Client: What is the target, and where is its site?

Consultant: It is a WXG100 family type VII secretion target from Streptomyces mirabilis. The site is a long, mostly helical surface mixing nonpolar and polar side chains. Every structure and binding effect here is computed, not measured.

Client: The target sequence is: MTAQYSMTFAQVNAVVQDLFAASRSIQEEMQKLDGDVKRLMSQWDGSAVEAYGVAQRDWNQAIATQMTTLQSAGSTLEAVAGNTLRVEQQNTAMFGGR

The starting minibinder, our first template, is: MRRRRRRRRRRRRDDDDDDDDDDDELIERIRERRKRILEERFEAIEKALELLEYARKTGNEDASKFTRKVRGLRKDNESTYDEQ

A model of the two together, with the target as the first chain:
């Protein structure tokens, strides 16, 4: 079996599910982070607060964009899993050929 | 670690020891949460790259594009580590 480059549908799907679960966990942690950051900023004043808020917003946006990219990759990988399953079913159906 | 037994004592005038302790605790929680978010992101990036490598070997052209994009995310993660 040349499994070095082959994956089952279950293997691909499990990793895709892990990617989506990580996205949900990160969203939850970012919501908690946002609350803590807002509380901290309420205790500051002046330009330090403004600069910190800008950096936090940029950080949040970068993470959200990166998670969107990973989710899109996950959708693409679901399609690969479906093709893998279809090819395996076609090979099984051709078993009687030779 | 103390349990903040002194946080309700009011020193009268310019006492802000409780505020300083609350700030330090909050800052530490923020740092730990950011680190956890980055660690989860890093693990997700590595899992995605492993799957994209398999898809790329099967000739999927979208896999090559996403591999480049996801590798870019790993580079960004390494760059932002020094800011933590």

How does the binder mutant with leucine 51 to aspartate and leucine 73 to phenylalanine fare against it?

Consultant: It is predicted to fare far worse, with no reliable binding mode. Binder Leu51 sits against target Met7, Val12, Val15 and Leu77, a greasy patch that probably resists a charge. Phenylalanine may also crowd target Leu70.

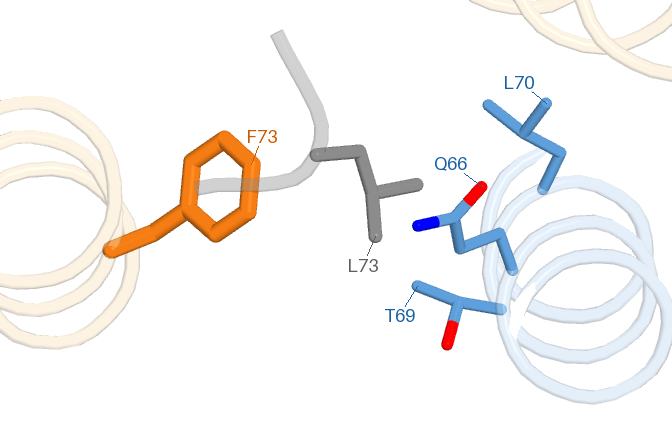
Leucine 73 to phenylalanine, overlaid on the template pose near target Gln66, Thr69 and Leu70, with the old side chain gray, the new orange and the target blue. In every panel, a dashed line is a polar contact in that particular model; some don't hold up in repeat predictions, and the text doesn't count them.

Client: Can leucine 26 to tyrosine, isoleucine 30 to leucine and arginine 34 to glutamate out-bind the template?

Consultant: No, the mutant falls far short in prediction, and its placement is uncertain. The original leucine and isoleucine flank target Leu40, while the arginine hydrogen-bonds to target Gln56. Reshaping either contact could be responsible.

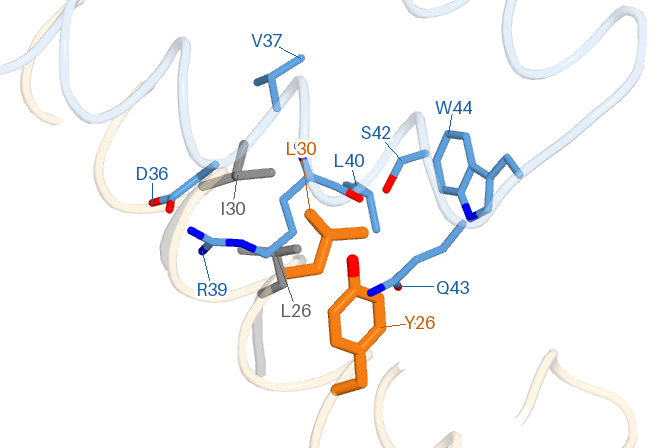
Isoleucine 30 to leucine and leucine 26 to tyrosine, overlaid near target Asp36 and Leu40.

Client: Up, down or flat: how do alanine 44 to phenylalanine and asparagine 60 to leucine affect binding?

Consultant: Down, as modelled. Where the old residues only grazed the target, phenylalanine meets its Leu19, Met67 and Leu70, and leucine its Val80. These added contacts do not explain the decline.

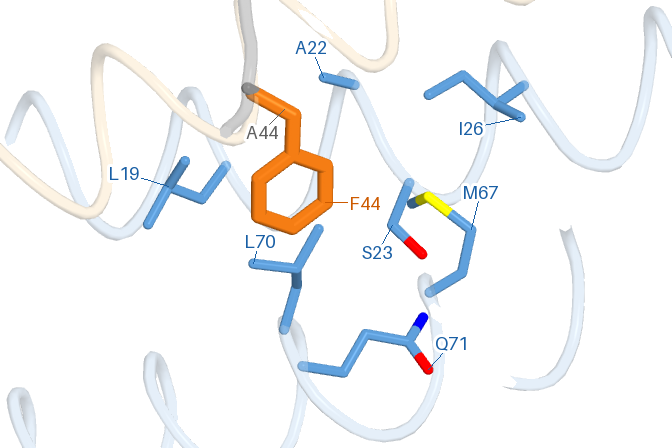
Alanine 44 to phenylalanine among target Leu19, Met67 and Leu70.

Client: How does the mutant with lysine 47 to glycine, aspartate 62 to leucine and leucine 73 to glutamate fare?

Consultant: Far worse, with no dependable pose predicted. Glycine cannot keep the lysine's salt bridge to target Asp18, and glutamate likely suits target Leu70 poorly.

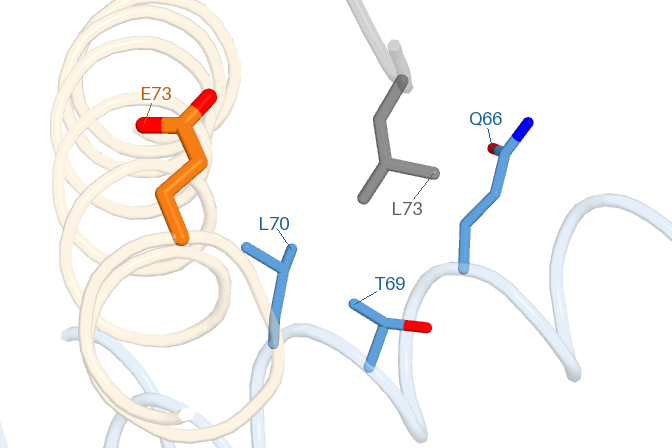
Leucine 73 to glutamate, overlaid near target Thr69 and Leu70.

Client: Can isoleucine 30 to methionine with arginine 34 to valine out-bind the template?

Consultant: No, it is expected to fall far short, and no clear complex emerges. The isoleucine nestles against target Leu33 and Val37. The arginine lies along target Trp59 and reaches Gln56, which short, nonpolar valine probably cannot match.

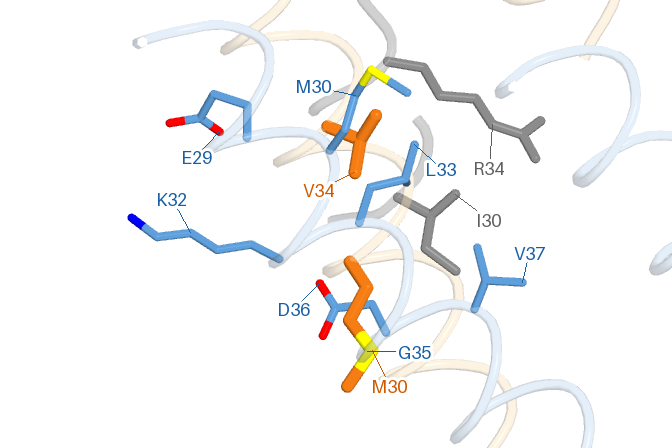
Isoleucine 30 to methionine and arginine 34 to valine, overlaid near target Leu33 and Val37.

Client: Up, down or flat for leucine 26 to isoleucine, leucine 52 to glycine and phenylalanine 66 to proline?

Consultant: Sharply down in prediction, without a trustworthy pose. Glycine removes the side chain touching target Leu77, and proline may disrupt the binder's second helix where it faces target Ala73.

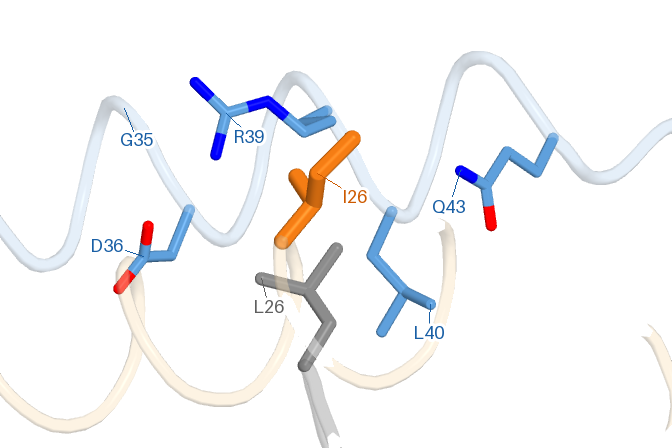
Leucine 26 to isoleucine, overlaid near target Asp36, Arg39 and Leu40.

Client: How does leucine 38 to methionine with tyrosine 54 to phenylalanine fare?

Consultant: About equally, as computed. Methionine keeps the contact with target Trp59. Phenylalanine stays against target Tyr5 and Met7 and adds Val12, so the hydroxyl seems dispensable. The template is unchanged.

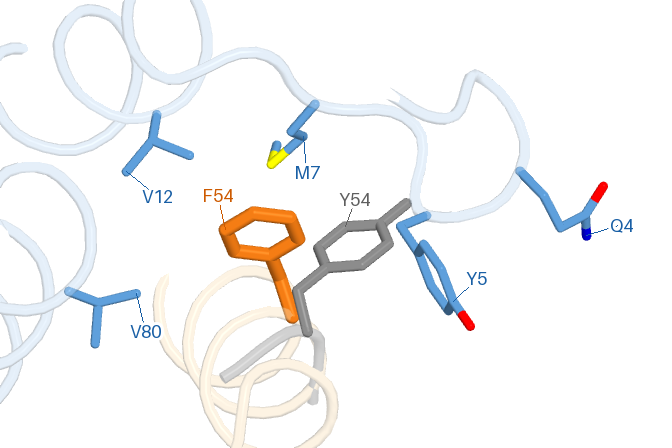
Tyrosine 54 to phenylalanine beside target Tyr5, Met7 and Val12.

Client: Can isoleucine 37 to phenylalanine, glutamate 40 to serine, alanine 55 to tyrosine and lysine 57 to tyrosine out-bind the template?

Consultant: No, it is predicted to fall far short, with its position unresolved. Rings may be too bulky where the isoleucine fits against target Met30 and Trp59, or the alanine against target Val80.

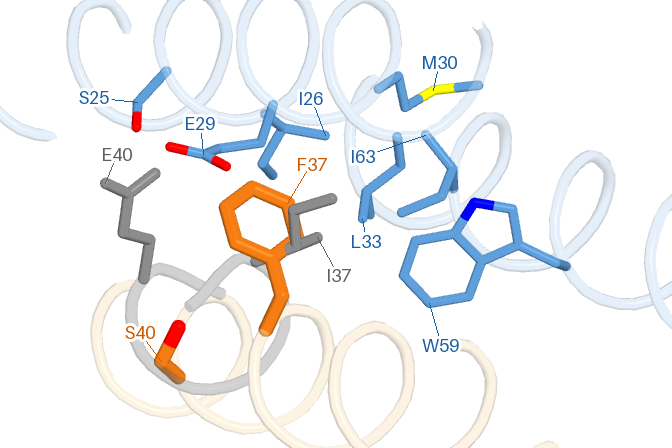
Isoleucine 37 to phenylalanine and glutamate 40 to serine near target Ser25, Met30 and Trp59.

Client: Up, down or flat for aspartate 23 to glycine, arginine 34 to tyrosine, leucine 51 to alanine and asparagine 60 to lysine?

Consultant: Steeply down, with no convincing complex modelled. Alanine probably underfills the patch around target Val12 and Val15, and tyrosine may miss the arginine's bond to target Gln56.

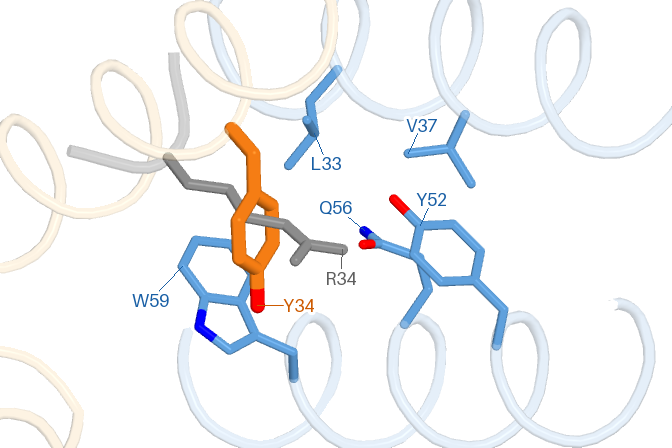
Arginine 34 to tyrosine, overlaid near target Gln56 and Trp59.

Client: How does the mutant with arginine 5 to tryptophan, aspartate 24 to valine and phenylalanine 66 to methionine fare?

Consultant: It is predicted to fare better and becomes the template. Tryptophan meets target Trp44 and Ala48, where arginine had no lasting contact. Methionine keeps the phenylalanine's contacts with target Ser72, Ala73 and Thr76, and valine finds no steady partner. The new nonpolar contact may help, but it is not isolated.

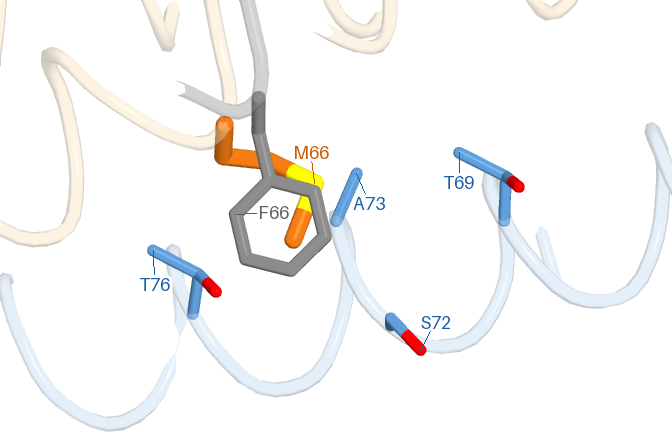
Phenylalanine 66 to methionine against target Ser72, Ala73 and Thr76.

Client: Can tryptophan 5 to tyrosine, leucine 26 to threonine, arginine 34 to valine and tyrosine 54 to arginine out-bind this template?

Consultant: No, it is expected to fall far short, with no credible pose. Threonine offers target Leu40 less nonpolar surface, and valine again cannot bond to target Gln56. Either might contribute.

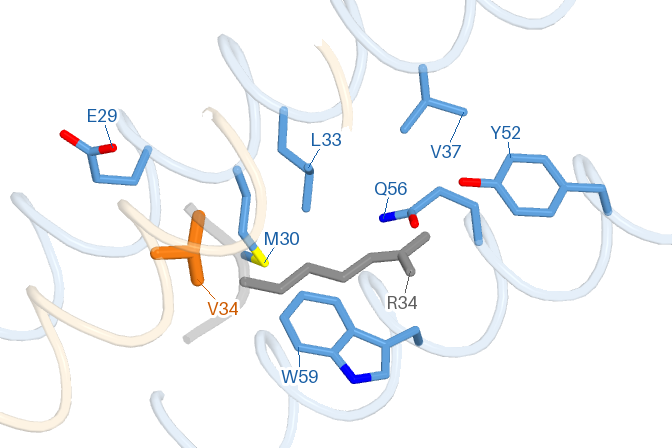
Arginine 34 to valine, overlaid near target Leu33, Gln56 and Trp59.

Client: Up, down or flat for arginine 34 to serine, arginine 41 to leucine, lysine 47 to asparagine and leucine 52 to isoleucine?

Consultant: Far down, as computed. Isoleucine still touches target Leu77, but serine loses the hydrogen bond to target Gln56, leucine the one to Gln66, and asparagine the salt bridge to Asp18. Other binder residues pick up target Gln66, apparently without compensating.

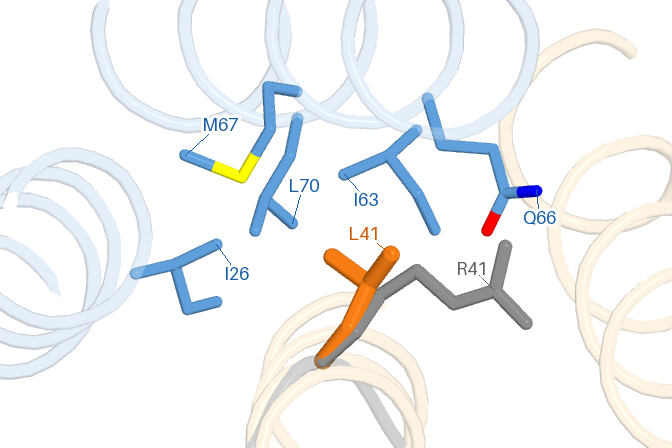
Arginine 41 to leucine near target Ile26 and Gln66.

Client: How does the mutant with isoleucine 30 to valine, arginine 33 to histidine, glutamate 40 to leucine and tyrosine 54 to arginine fare?

Consultant: Better in prediction, so all four carry forward. Valine gives up target Leu40 but keeps Leu33 and Val37. Histidine replaces salt bridges to target Glu29 and Asp36 with hydrogen bonds, perhaps easing repulsion from target Lys32. Leucine trades a hydrogen bond to target Ser25 for nonpolar cover there and on Ile26. Arginine leaves target Met7 and hydrogen-bonds to Gln11. Credit cannot be divided.

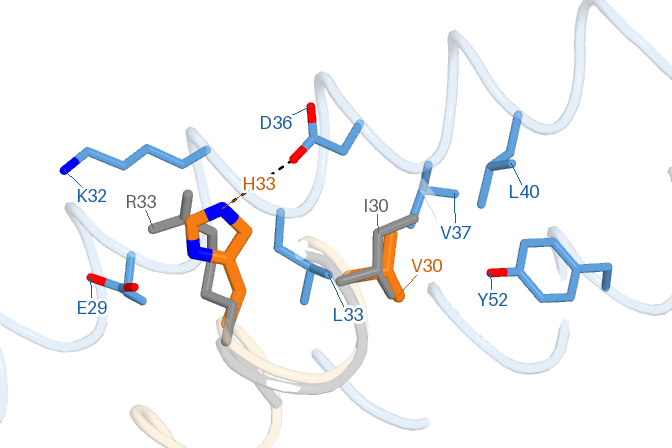
Arginine 33 to histidine and isoleucine 30 to valine near target Glu29, Lys32 and Asp36.

Client: Can arginine 29 to isoleucine with leucine 38 to isoleucine out-bind the template?

Consultant: No, it is modelled to fall far short. Binder position 29 reaches target Leu40 but loses its salt bridge to Asp36, and position 38 slips off target Trp59. Both losses plausibly matter.

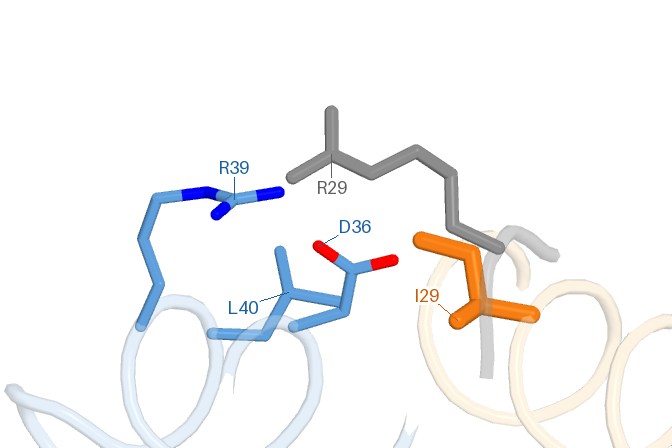
Arginine 29 to isoleucine beside target Asp36 and Leu40.

Client: Up, down or flat for leucine 40 to tryptophan with leucine 73 to glycine?

Consultant: Down, in prediction. Tryptophan adds contact with target Glu29, but glycine abandons target Thr69 and Leu70, making only a backbone hydrogen bond to Gln66. The lost packing may outweigh the gain.

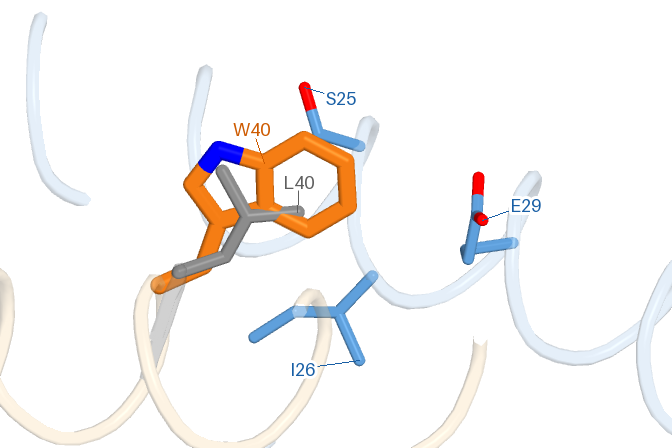
Leucine 40 to tryptophan beside target Ser25, Ile26 and Glu29.

Client: How does arginine 36 to lysine with arginine 41 to glutamine fare?

Consultant: It is predicted to fare better and becomes the template. Lysine touches target Glu29 without the former salt bridge. Glutamine keeps target Met67 and the hydrogen bond to Gln66, but loses Ile63. The contacts leave the gain unexplained.

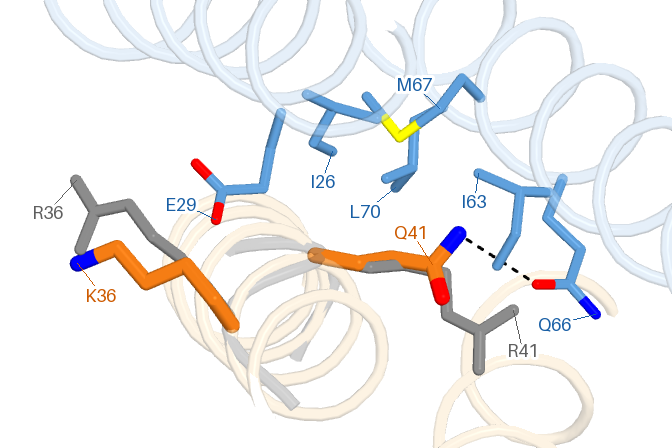
Arginine 41 to glutamine and arginine 36 to lysine near target Glu29, Gln66 and Met67.

Client: Which design is best overall?

Consultant: That one, with a confidently modelled interface and predicted binding far better than the start: MRRRWRRRRRRRRDDDDDDDDDDVELIERVREHRKKILELQFEAIEKALELLERARKTGNEDASKMTRKVRGLRKDNESTYDEQ

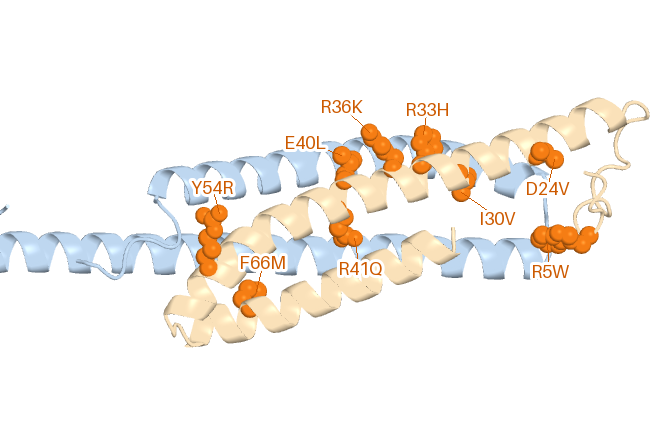
The whole final complex, target pale blue and binder pale orange, with changed side chains as orange spheres.

Client: What does this target want from a binder?

Consultant: The predictions favor moderately sized nonpolar side chains along the interface: binder Leu26 and Val30 around target Leu33 to Leu40, Ile37 and Leu38 on target Trp59, Leu40 on target Ile26, Leu51 and Leu52 on target Leu77, Met66 on target Ala73, and Leu73 on target Leu70. Binder Trp5 is retained, but its contact does not persist.

They also favor polar partners: binder Arg29 and His33 for target Asp36, Arg34 for target Gln56, Gln41 for target Gln66, and Lys47 for target Asp18. Every mutant replacing binder Arg34 is predicted far worse, though none changes it alone. With that same caveat, the predictions argue against acids or tiny residues at binder positions 51 and 73, proline at 66, and rings at 37 or 44.